Minibinder against an SRPBCC family protein from a Chloroflexota bacterium

The target is an SRPBCC family protein from a Chloroflexota bacterium, and the sequence used may be one domain of it. Proteins of this family typically fold around a hydrophobic cavity. The binder is an 87-residue minibinder. Each verdict below sums up how a structure prediction model sees the interface; none of it is a laboratory result, and whether any of these designs really binds is unknown.

Target sequence: MPLTITVSTVANTTQQHAFEYVSDLSHHPDWAMDQMTIEPVVPGPVRVGSKFKHAGIEPFFGGRLHHMNVTVTDLEPSARFGFDTEDGLVEIHHEFRLSQEAGGICIERQLTWTKRPLAHYLIFPMVRGSVQKRLEGAQARLKERLEAERA

Starting binder sequence: FEELDKLAEKDPKKTKISIDFAEKVDDTKDFDEKIKIVEDFIKEHAPKVDKKKFKELIEEKKKVFGEKNIIDILKLAAVLAIFLSEN

The predicted pose of the binder on its target:
């Protein structure tokens, strides 16, 4: 069974606004991670198959700047946005799923590790709590951004 | 840890055995059963491990990762032992 982490939040906003925000990778540096960059490989409209270059700071890599290739895999308007990240050793599928809930829009974020080197199997359990906490913090920032935007 | 992953690329059989071992420990809930799985793994695959150096590695990793992570430290140490030991 693949390693999977799921976090979620509920934001008092419209489903369309939430989707437009999470599916716009140019916004991800604002909420998803403390220090990251992301740039399209080819400028233009985002679609399934669109590629980006990502750089960010990850706990597993000892706080060093880490580079990953990003490929958009899912773009279902107002419902689902997904992308894969990979660096040749680690591959992760990222998926956002949006649904109506009491109190607003539930934004579920799921990471699934589709490729892991041996060291990842051995070390990740010891850093899982830190990774979980950072993902929960990102969801809290996402909620704040979505609820602050709009007037 | 790059060094472990480089060794793993050269020995797919040990890598699979190590991943299966790590998953078995993770899927087991009882602390004492986890310890037995680790002990059996070492006995089967690294019976000649230098027990003094193995214990020293565990104490070193406790300082880095904390005693709460003892099972995961034992998993790491056991896998390192099978990749670094000679039979």
């Amino acid at each position: 069974m693949p390693l999977t982490i799921t976090v979620s939040t509920v934001a008092n906003t419209t489903q369309q606004h939430a989707f437009e925000y999470v599916s716009d990778l140019s916004h991800h540096p604002d909420w998803a991670m403390d220090q990251m960059t992301i740039e399209p490989v080819v400028p233009g409209p985002v679609r399934v198959g669109s590629k980006f270059k990502h750089a960010g700071i990850e706990p597993f890599f000892g706080g060093r700047l880490h580079h990953m290739n990003v490929t958009v895999t899912d773009l279902e308007p107002s419902a689902r946005f997904g992308f894969d990240t990979e660096d040749g050793l680690v591959e992760i599928h990222h998926e956002f799923r949006l649904s109506q809930e009491a109190g607003g829009i539930c934004i579920e974020r799921q990471l699934t590790w589709t490729k892991r080197p041996l060291a990842h199997y051995l070390i990740f359990p010891m850093v899982r709590g830190s990774v979980q906490k950072r993902l929960e913090g990102a969801q809290a920032r996402l909620k704040e951004r979505l609820e602050a935007e709009r007037a | 840890f790059e060094e472990l992953d480089k060794l793993a690329e050269k020995d797919p059989k040990k890598t699979k055995i190590s991943i299966d071992f790590a998953e078995k420990v993770d899927d087991t809930k009882d602390f004492d059963e986890k310890i037995k799985i680790v002990e059996d793994f070492i006995k089967e695959h690294a019976p000649k491990v230098d027990k003094k150096k193995f214990k020293e590695l565990i104490e070193e990793k406790k300082k880095v990762f904390g005693e709460k992570n003892i099972i995961d430290i034992l998993k790491l140490a056991a896998v390192l032992a099978i990749f670094l030991s000679e039979n």

The site is mostly one helical stretch of the target, Leu118 to Arg128, with Pro117 just before it and the loop residues Phe60 and Phe61 nearby. It is largely greasy: Leu118, Ala119, Leu122, Ile123, Pro125 and Met126 offer nonpolar surface, and Tyr121 adds an aromatic ring. In the starting model, the binder meets it with three helices and two loop residues. Helix 1 brings Leu4 and Ala8 to Leu118, while Asp5 rests on Pro117 and hydrogen-bonds to the backbone of Leu118 and Ala119. Helix 2 places Ser18 on Leu118, and Ile19 and Glu23 on Tyr121. Helix 5 runs along the site with Asp72, Leu76, Val79 and Phe83. Phe1 lies against Ala119 and Ile123, and Phe65 and Asn69 sit by Met126.

Each step changes one or two residues in the best design so far, and the result replaces that design only if it is predicted to be better.

1. Step 1 tries D5N in helix 1. Asp5 sits against the target's Pro117 and its side chain hydrogen-bonds to the backbone of Leu118 and Ala119. The predicted effect of D5N on binding, judged against the best design so far, is neutral, so Asp5 stays. Asn5 keeps the hydrogen bond to Ala119 but loses the one to Leu118 and the contact with Pro117. Nearby, the binder's Leu4 picks up Ala119 and Ile19 picks up Leu118. Asn is close to Asp in size and still polar, which probably explains why so little changes.

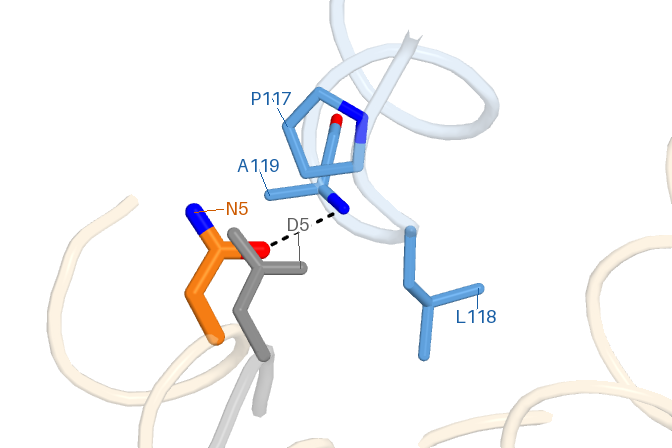
Close-up of D5N beside target residues Pro117, Leu118 and Ala119, with the old side chain gray, the new one orange and the target's residues blue. Only one of the repeated predictions is pictured each time, with dashes for its possible hydrogen bonds; the description keeps to bonds found in a majority of the models.

2. Step 2 tries A8N/K75Y. Ala8, in helix 1, rests on the target's Leu118; Lys75, in helix 5, makes only slight contact with Tyr121, Leu122 and Pro125. A8N/K75Y — predicted call: far worse. Neither replacement is kept. The model no longer places the binder with confidence, so there are no new contacts to read. A polar, larger Asn against a leucine is a plausible problem, but the pair doesn't show which replacement does the harm.

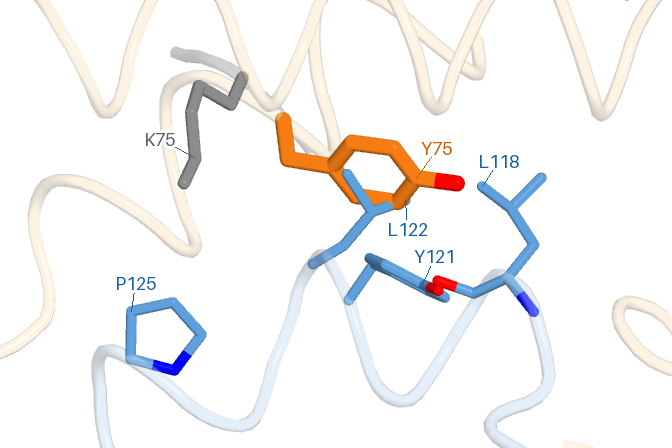
K75Y laid onto the earlier design's pose, near target residues Leu118, Tyr121, Leu122 and Pro125.

3. Step 3 tries E23Q/K75T. Glu23, in helix 2, lies against the target's Tyr121, and Lys75 lightly touches Tyr121, Leu122 and Pro125. If E23Q/K75T is introduced into the binder, binding to the target is predicted to improve. Both replacements are carried forward. Gln23 now only grazes Arg116 and Tyr121, and Thr75 only Leu122, but the binder's Asp26 gains a salt bridge with the target's Arg128. That new pairing of opposite charges may be what helps, though the two replacements can't be separated.

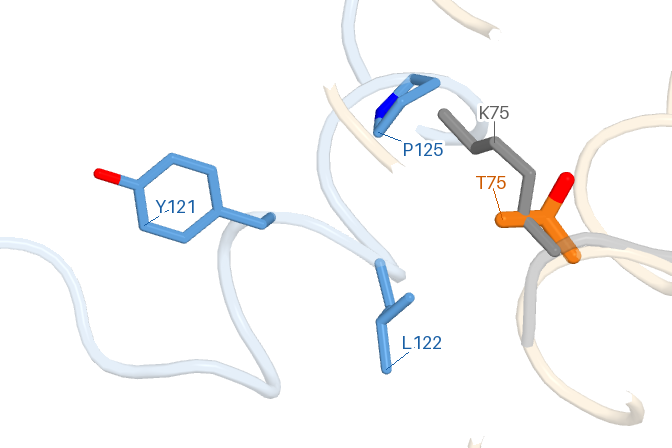
Close-up of K75T with target residues Tyr121, Leu122 and Pro125.

4. Step 4 tries L4D/T15K. Leu4, in helix 1, sits on the target's Leu118, and Thr15, in helix 2, touches the same leucine lightly. The predicted effect of L4D/T15K on binding, judged against the best design so far, is a large reduction. Leu4 and Thr15 stay. The model finds no placement it trusts. Both replacements bring a charge towards a nonpolar leucine, which likely suits this patch badly, but their shares of the loss are unknown.

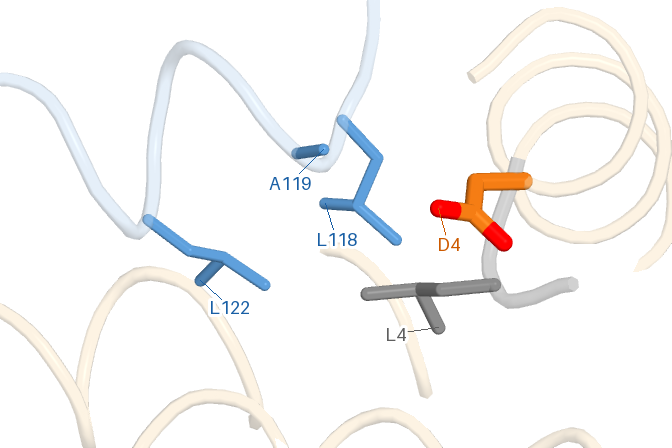
Close-up of L4D with target residues Leu118, Ala119 and Leu122.

5. Step 5 tries D26N/A81I. Asp26, in helix 2, holds the salt bridge with the target's Arg128; Ala81, in helix 5, has no lasting contact with the target. D26N/A81I — predicted call: worse. Neither is kept. Asn26 only brushes Tyr121 and Pro125, while the binder's Gln23 settles against Tyr121. Asn has no charge to pair with Arg128, which probably accounts for at least part of the loss. Ile81 still makes no lasting contact, so its role is unclear.

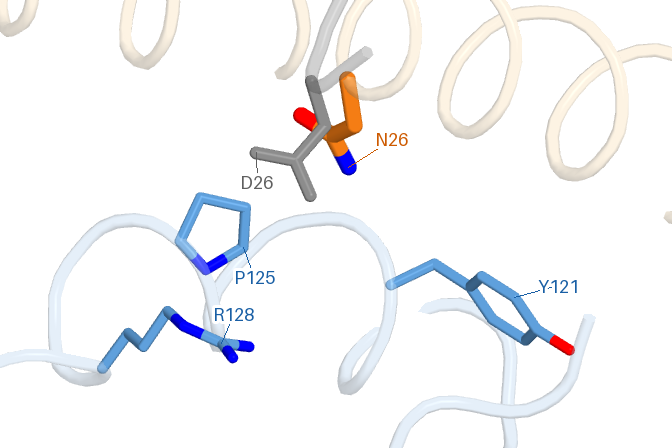
Close-up of D26N with target residues Tyr121, Pro125 and Arg128.

6. Step 6 tries Q23E/T75R, which restores the original Glu23 and puts a new positive charge at position 75. Gln23 grazes the target's Arg116 and Tyr121, and Thr75 grazes Leu122. If Q23E/T75R is introduced into the binder, binding to the target is predicted to weaken. Gln23 and Thr75 stay. Glu23 lies against Tyr121 again and Arg75 hydrogen-bonds to that residue's backbone, yet the salt bridge from Asp26 to Arg128 disappears. Losing that charge pair may outweigh the new contacts; which replacement disturbs it is not shown.

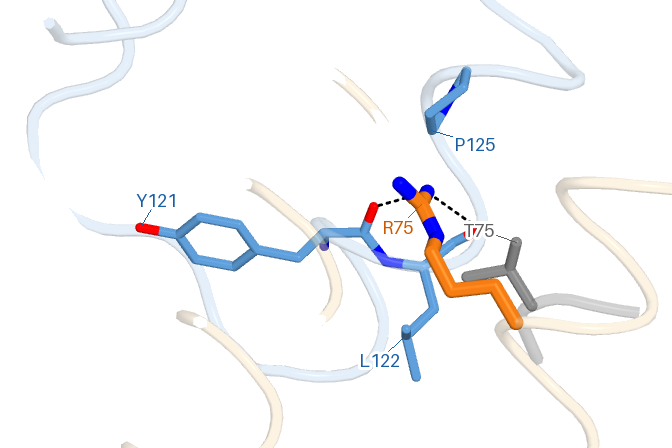
Close-up of T75R with target residues Tyr121, Leu122 and Pro125.

7. Step 7 tries D72H/V79L, both in helix 5. Asp72 lies against the target's Pro125 and Met126, and Val79 against Leu122. The predicted effect of D72H/V79L on binding, judged against the best design so far, is a large reduction. Asp72 and Val79 stay. No trustworthy placement remains, so the contacts can't explain the result. Both new side chains are larger than the old ones, and crowding is one possible cause.

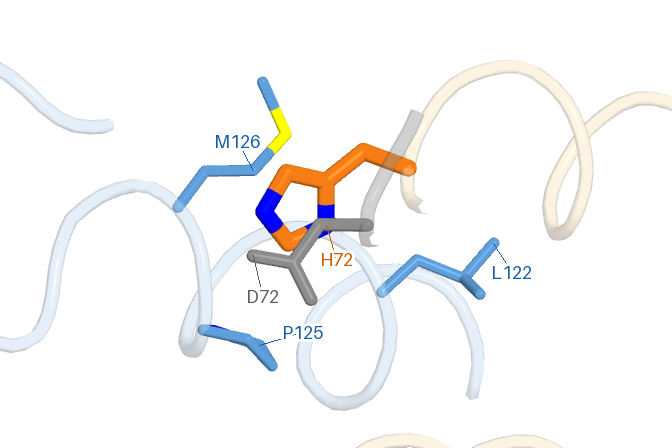
Close-up of D72H with target residues Leu122, Pro125 and Met126.

8. Step 8 tries I19Y/A22V, both in helix 2. Ile19 rests on the target's Leu118 and Tyr121, while Ala22 lightly touches Tyr121 and Leu122. I19Y/A22V — predicted call: far worse. Ile19 and Ala22 stay. The model again loses confidence in where the binder sits. Both replacements add bulk, which may leave too little room along this helix, but neither is tested alone here.

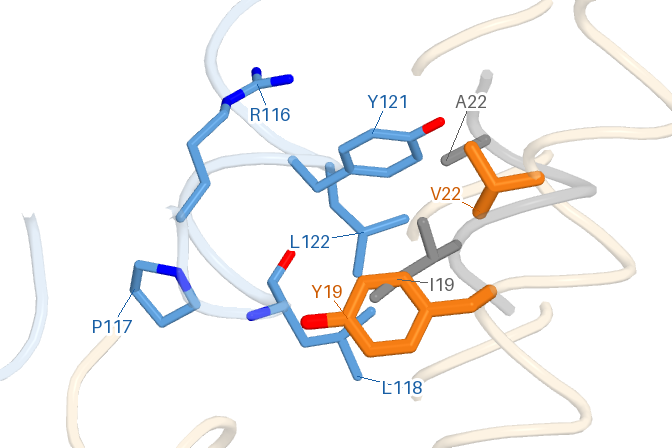
Close-up of I19Y/A22V with target residues Arg116, Pro117, Leu118, Tyr121 and Leu122.

9. Step 9 tries A8G/D26E. Ala8 rests on the target's Leu118, and Asp26 holds the salt bridge with Arg128. If A8G/D26E is introduced into the binder, binding to the target is predicted to weaken sharply. Ala8 and Asp26 stay. Gly8 has no lasting contact with the target, Glu26 keeps the salt bridge, and Leu4 gains Ala119. Gly has no side chain to cover Leu118, a likely contributor, though the pair leaves the split open.

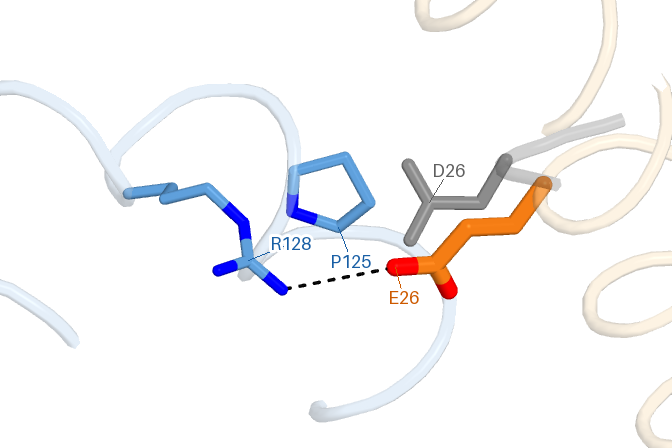
Close-up of D26E with target residues Pro125 and Arg128.

10. Step 10 tries L4I alone. Leu4 sits on the target's Leu118. The predicted effect of L4I on binding, judged against the best design so far, is an improvement. Ile4 is carried forward. It touches Leu118, Ala119 and Leu122, a wider nonpolar contact than Leu4 has. Ile is as greasy as Leu and the same size but differently branched, and that shape probably suits this spot better.

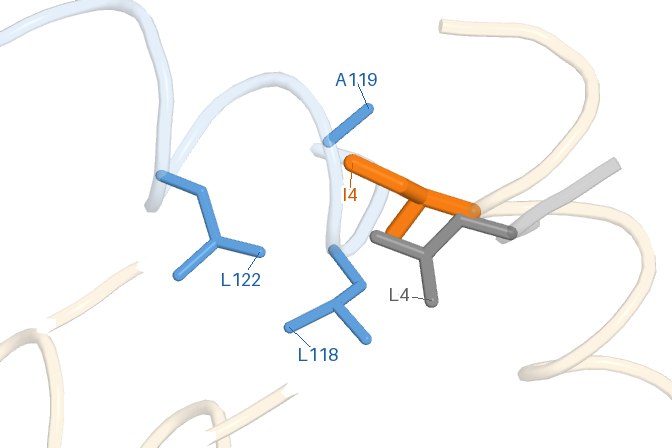
Close-up of L4I with target residues Leu118, Ala119 and Leu122.

11. Step 11 tries D26E alone, on the design that now carries Ile4. Asp26 pairs with the target's Arg128. D26E — predicted call: worse. Asp26 stays. Glu26 forms its salt bridge with Arg116 instead of Arg128. The charge is unchanged but the side chain is longer, so the shorter acid seems to fit better here. This also suggests that D26E contributes to the loss in step 9, where the drop is larger and A8G is present too.

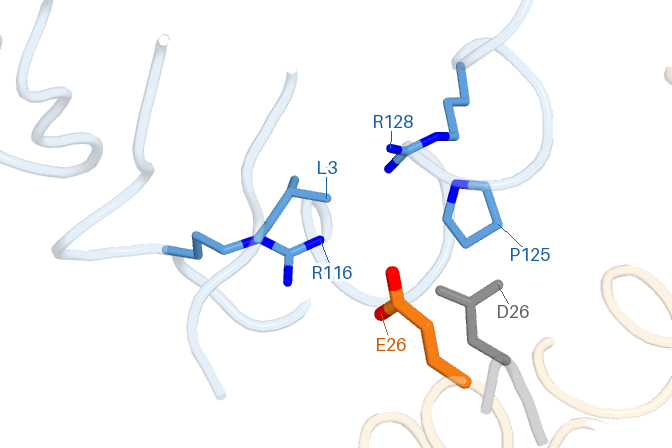
Close-up of D26E with target residues Leu3, Arg116, Pro125 and Arg128.

12. Step 12 tries D72V/L76W in helix 5. Asp72 lies against the target's Pro125 and Met126, and Leu76 against Leu122. If D72V/L76W is introduced into the binder, binding to the target is predicted to improve. Both are carried forward. Val72 stays on Met126, and Trp76 spreads over Ala119, Leu122 and Ile123. In helix 2, Ala22 and Gln23 now rest on Tyr121 and Asp26 on Pro125. Some contacts go: Ile4 with Leu122, Asp5 with Pro117, and Ile19 with Leu118. Replacing a charge with a nonpolar side chain and adding a large aromatic one probably suits this greasy surface, but the gain belongs to the pair.

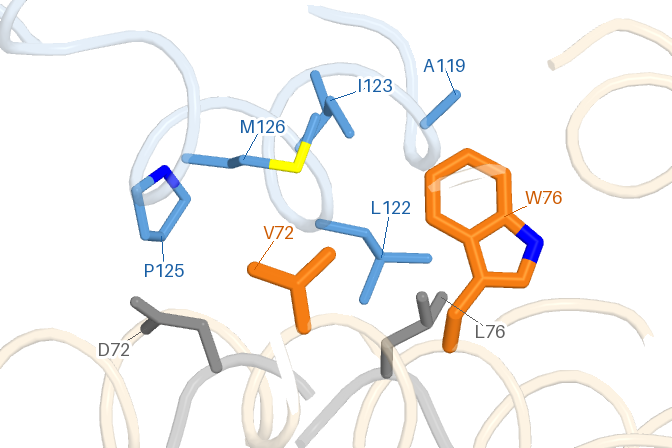
Close-up of D72V/L76W with target residues Ala119, Leu122, Ile123, Pro125 and Met126.

13. Step 13 tries A8N/F21L. Ala8 rests on the target's Leu118, while Phe21, in helix 2, has no lasting contact with the target. The predicted effect of A8N/F21L on binding, judged against the best design so far, is a large reduction. Ala8 and Phe21 stay. Asn8 only skims Leu118, and Trp76 loses Ile123. A polar side chain facing a leucine is a likely part of the cause, as it may be in step 2, but F21L could also matter without touching the target.

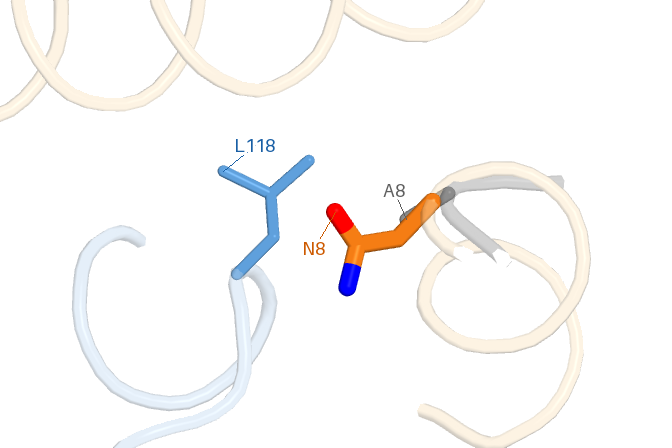
Close-up of A8N with target residue Leu118.

14. Step 14 tries F1M alone, at the start of the chain. Phe1 sits on the target's Phe60 and Ala119. F1M — predicted call: no difference. Phe1 stays. Met1 leaves both residues and makes only a faint contact with Leu89. The contacts alone would suggest a loss, so they don't explain the neutral result; perhaps this end of the chain counts for little.

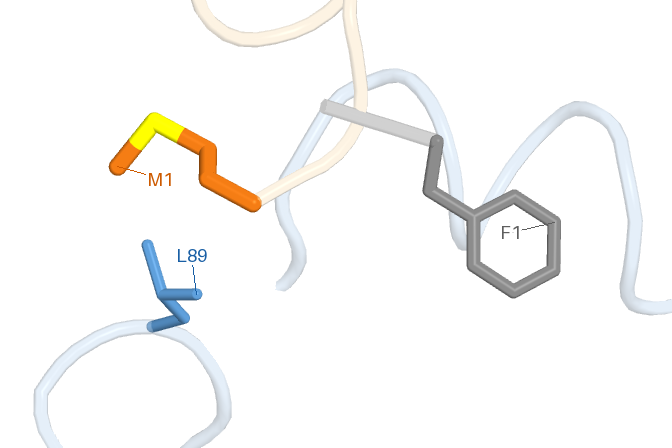
F1M near target residue Leu89, with the old binder laid onto the new pose.

15. Step 15 tries I19E alone. Ile19 rests on the target's Tyr121. If I19E is introduced into the binder, binding to the target is predicted to weaken. Ile19 stays. Glu19 still lies against Tyr121, but Gln23 lets go of it. A charged side chain is probably a poorer partner for the ring than a nonpolar one.

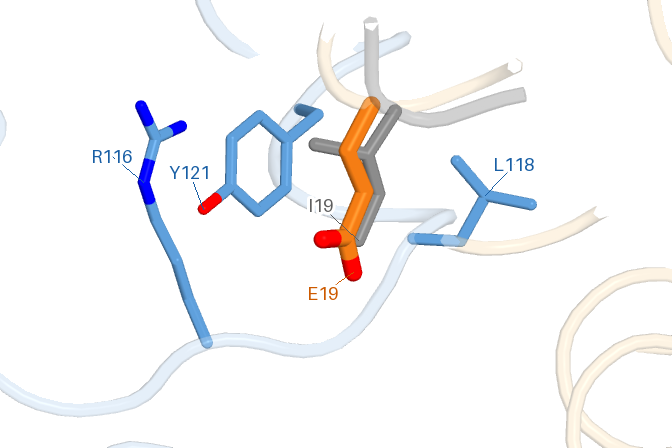
Close-up of I19E with target residues Arg116, Leu118 and Tyr121.

16. Step 16 tries D5E/A22Y. Asp5 hydrogen-bonds to the backbone of the target's Leu118 and Ala119 and rests on Ala119; Ala22 rests on Tyr121. The predicted effect of D5E/A22Y on binding, judged against the best design so far, is a large reduction. Asp5 and Ala22 stay. The model has no confident placement to offer. Both side chains grow, Ala22 by far the more, so crowding is a fair guess, with the blame undivided.

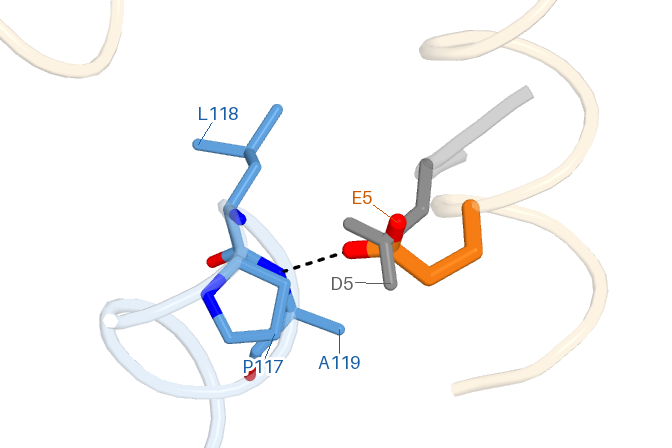
Close-up of D5E with target residues Pro117, Leu118 and Ala119.

17. Step 17 tries F1W/N69R. Phe1 sits on the target's Phe60 and Ala119, and Asn69, in a loop, on Met126. F1W/N69R — predicted call: far worse. Phe1 and Asn69 stay. Trp1 only skims Ala119, while Arg69 remains on Met126. Elsewhere, Ala22 and Gln23 leave Tyr121, and Phe65 leaves Ile123. The loss of contacts is broad, but the pair doesn't show which replacement starts it.

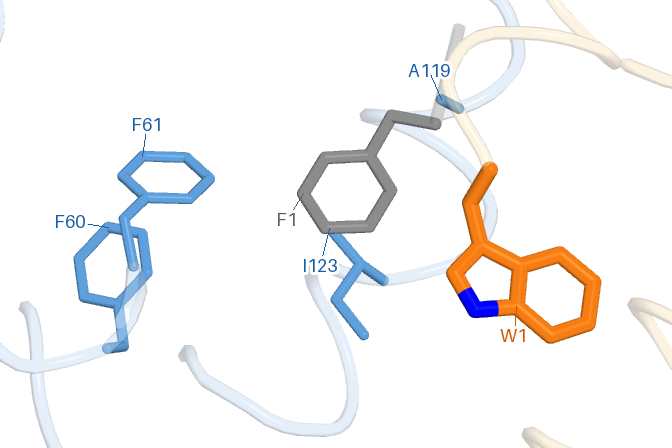
Close-up of F1W with target residues Phe60, Phe61, Ala119 and Ile123.

The overall best is the design from step 12, which carries L4I, E23Q, D72V, K75T and L76W. It is predicted to be far better than the starting design, with a confidently modelled interface.

Final binder sequence: FEEIDKLAEKDPKKTKISIDFAQKVDDTKDFDEKIKIVEDFIKEHAPKVDKKKFKELIEEKKKVFGEKNIIVILTWAAVLAIFLSEN

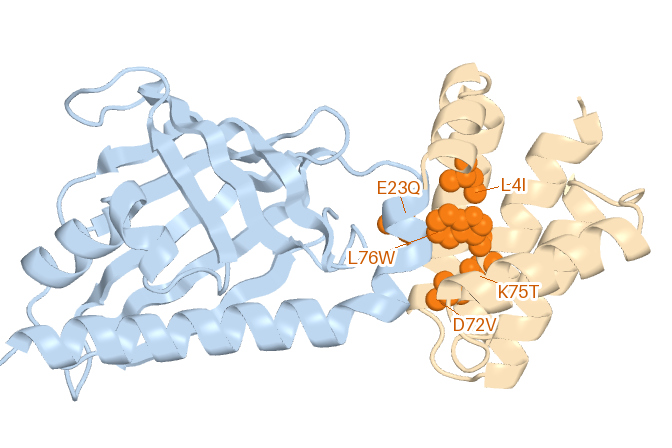
The whole final complex, with the target pale blue, the binder pale orange and the side chains that differ from the start shown as orange spheres.

What this target wants from a binder, as far as the predictions go, is a close nonpolar fit along Leu118 to Met126 with a few well-placed polar contacts at its edges. Position 4 favors a branched greasy side chain: Ile is predicted to beat Leu, and Asp appears only in a pair that fails badly. Position 8 favors small Ala; Asn and Gly both go with large losses, though always beside a second replacement. On helix 5, Val72 and Trp76 are favored together over Asp72 and Leu76, covering Met126, Ala119, Leu122 and Ile123.

Helix 2 faces Tyr121. The predictions favor nonpolar Ile at position 19 over Glu, and they give no support for bulk at position 22, where Val and Tyr each appear in failing pairs. Position 26 favors Asp, short and negatively charged, to meet Arg128; Glu is predicted to be worse on its own. Gln23 and Thr75 are favored as a pair over the combinations tried against them.

Position 5 tolerates Asn in place of Asp, so a short polar side chain that reaches the target's backbone seems enough. Position 1 tolerates Met. What to avoid, then, is charge placed against the leucines and Tyr121, and added bulk where helices 1 and 2 lie close to the target. Where replacements came in pairs, these remain leanings until each is tried alone.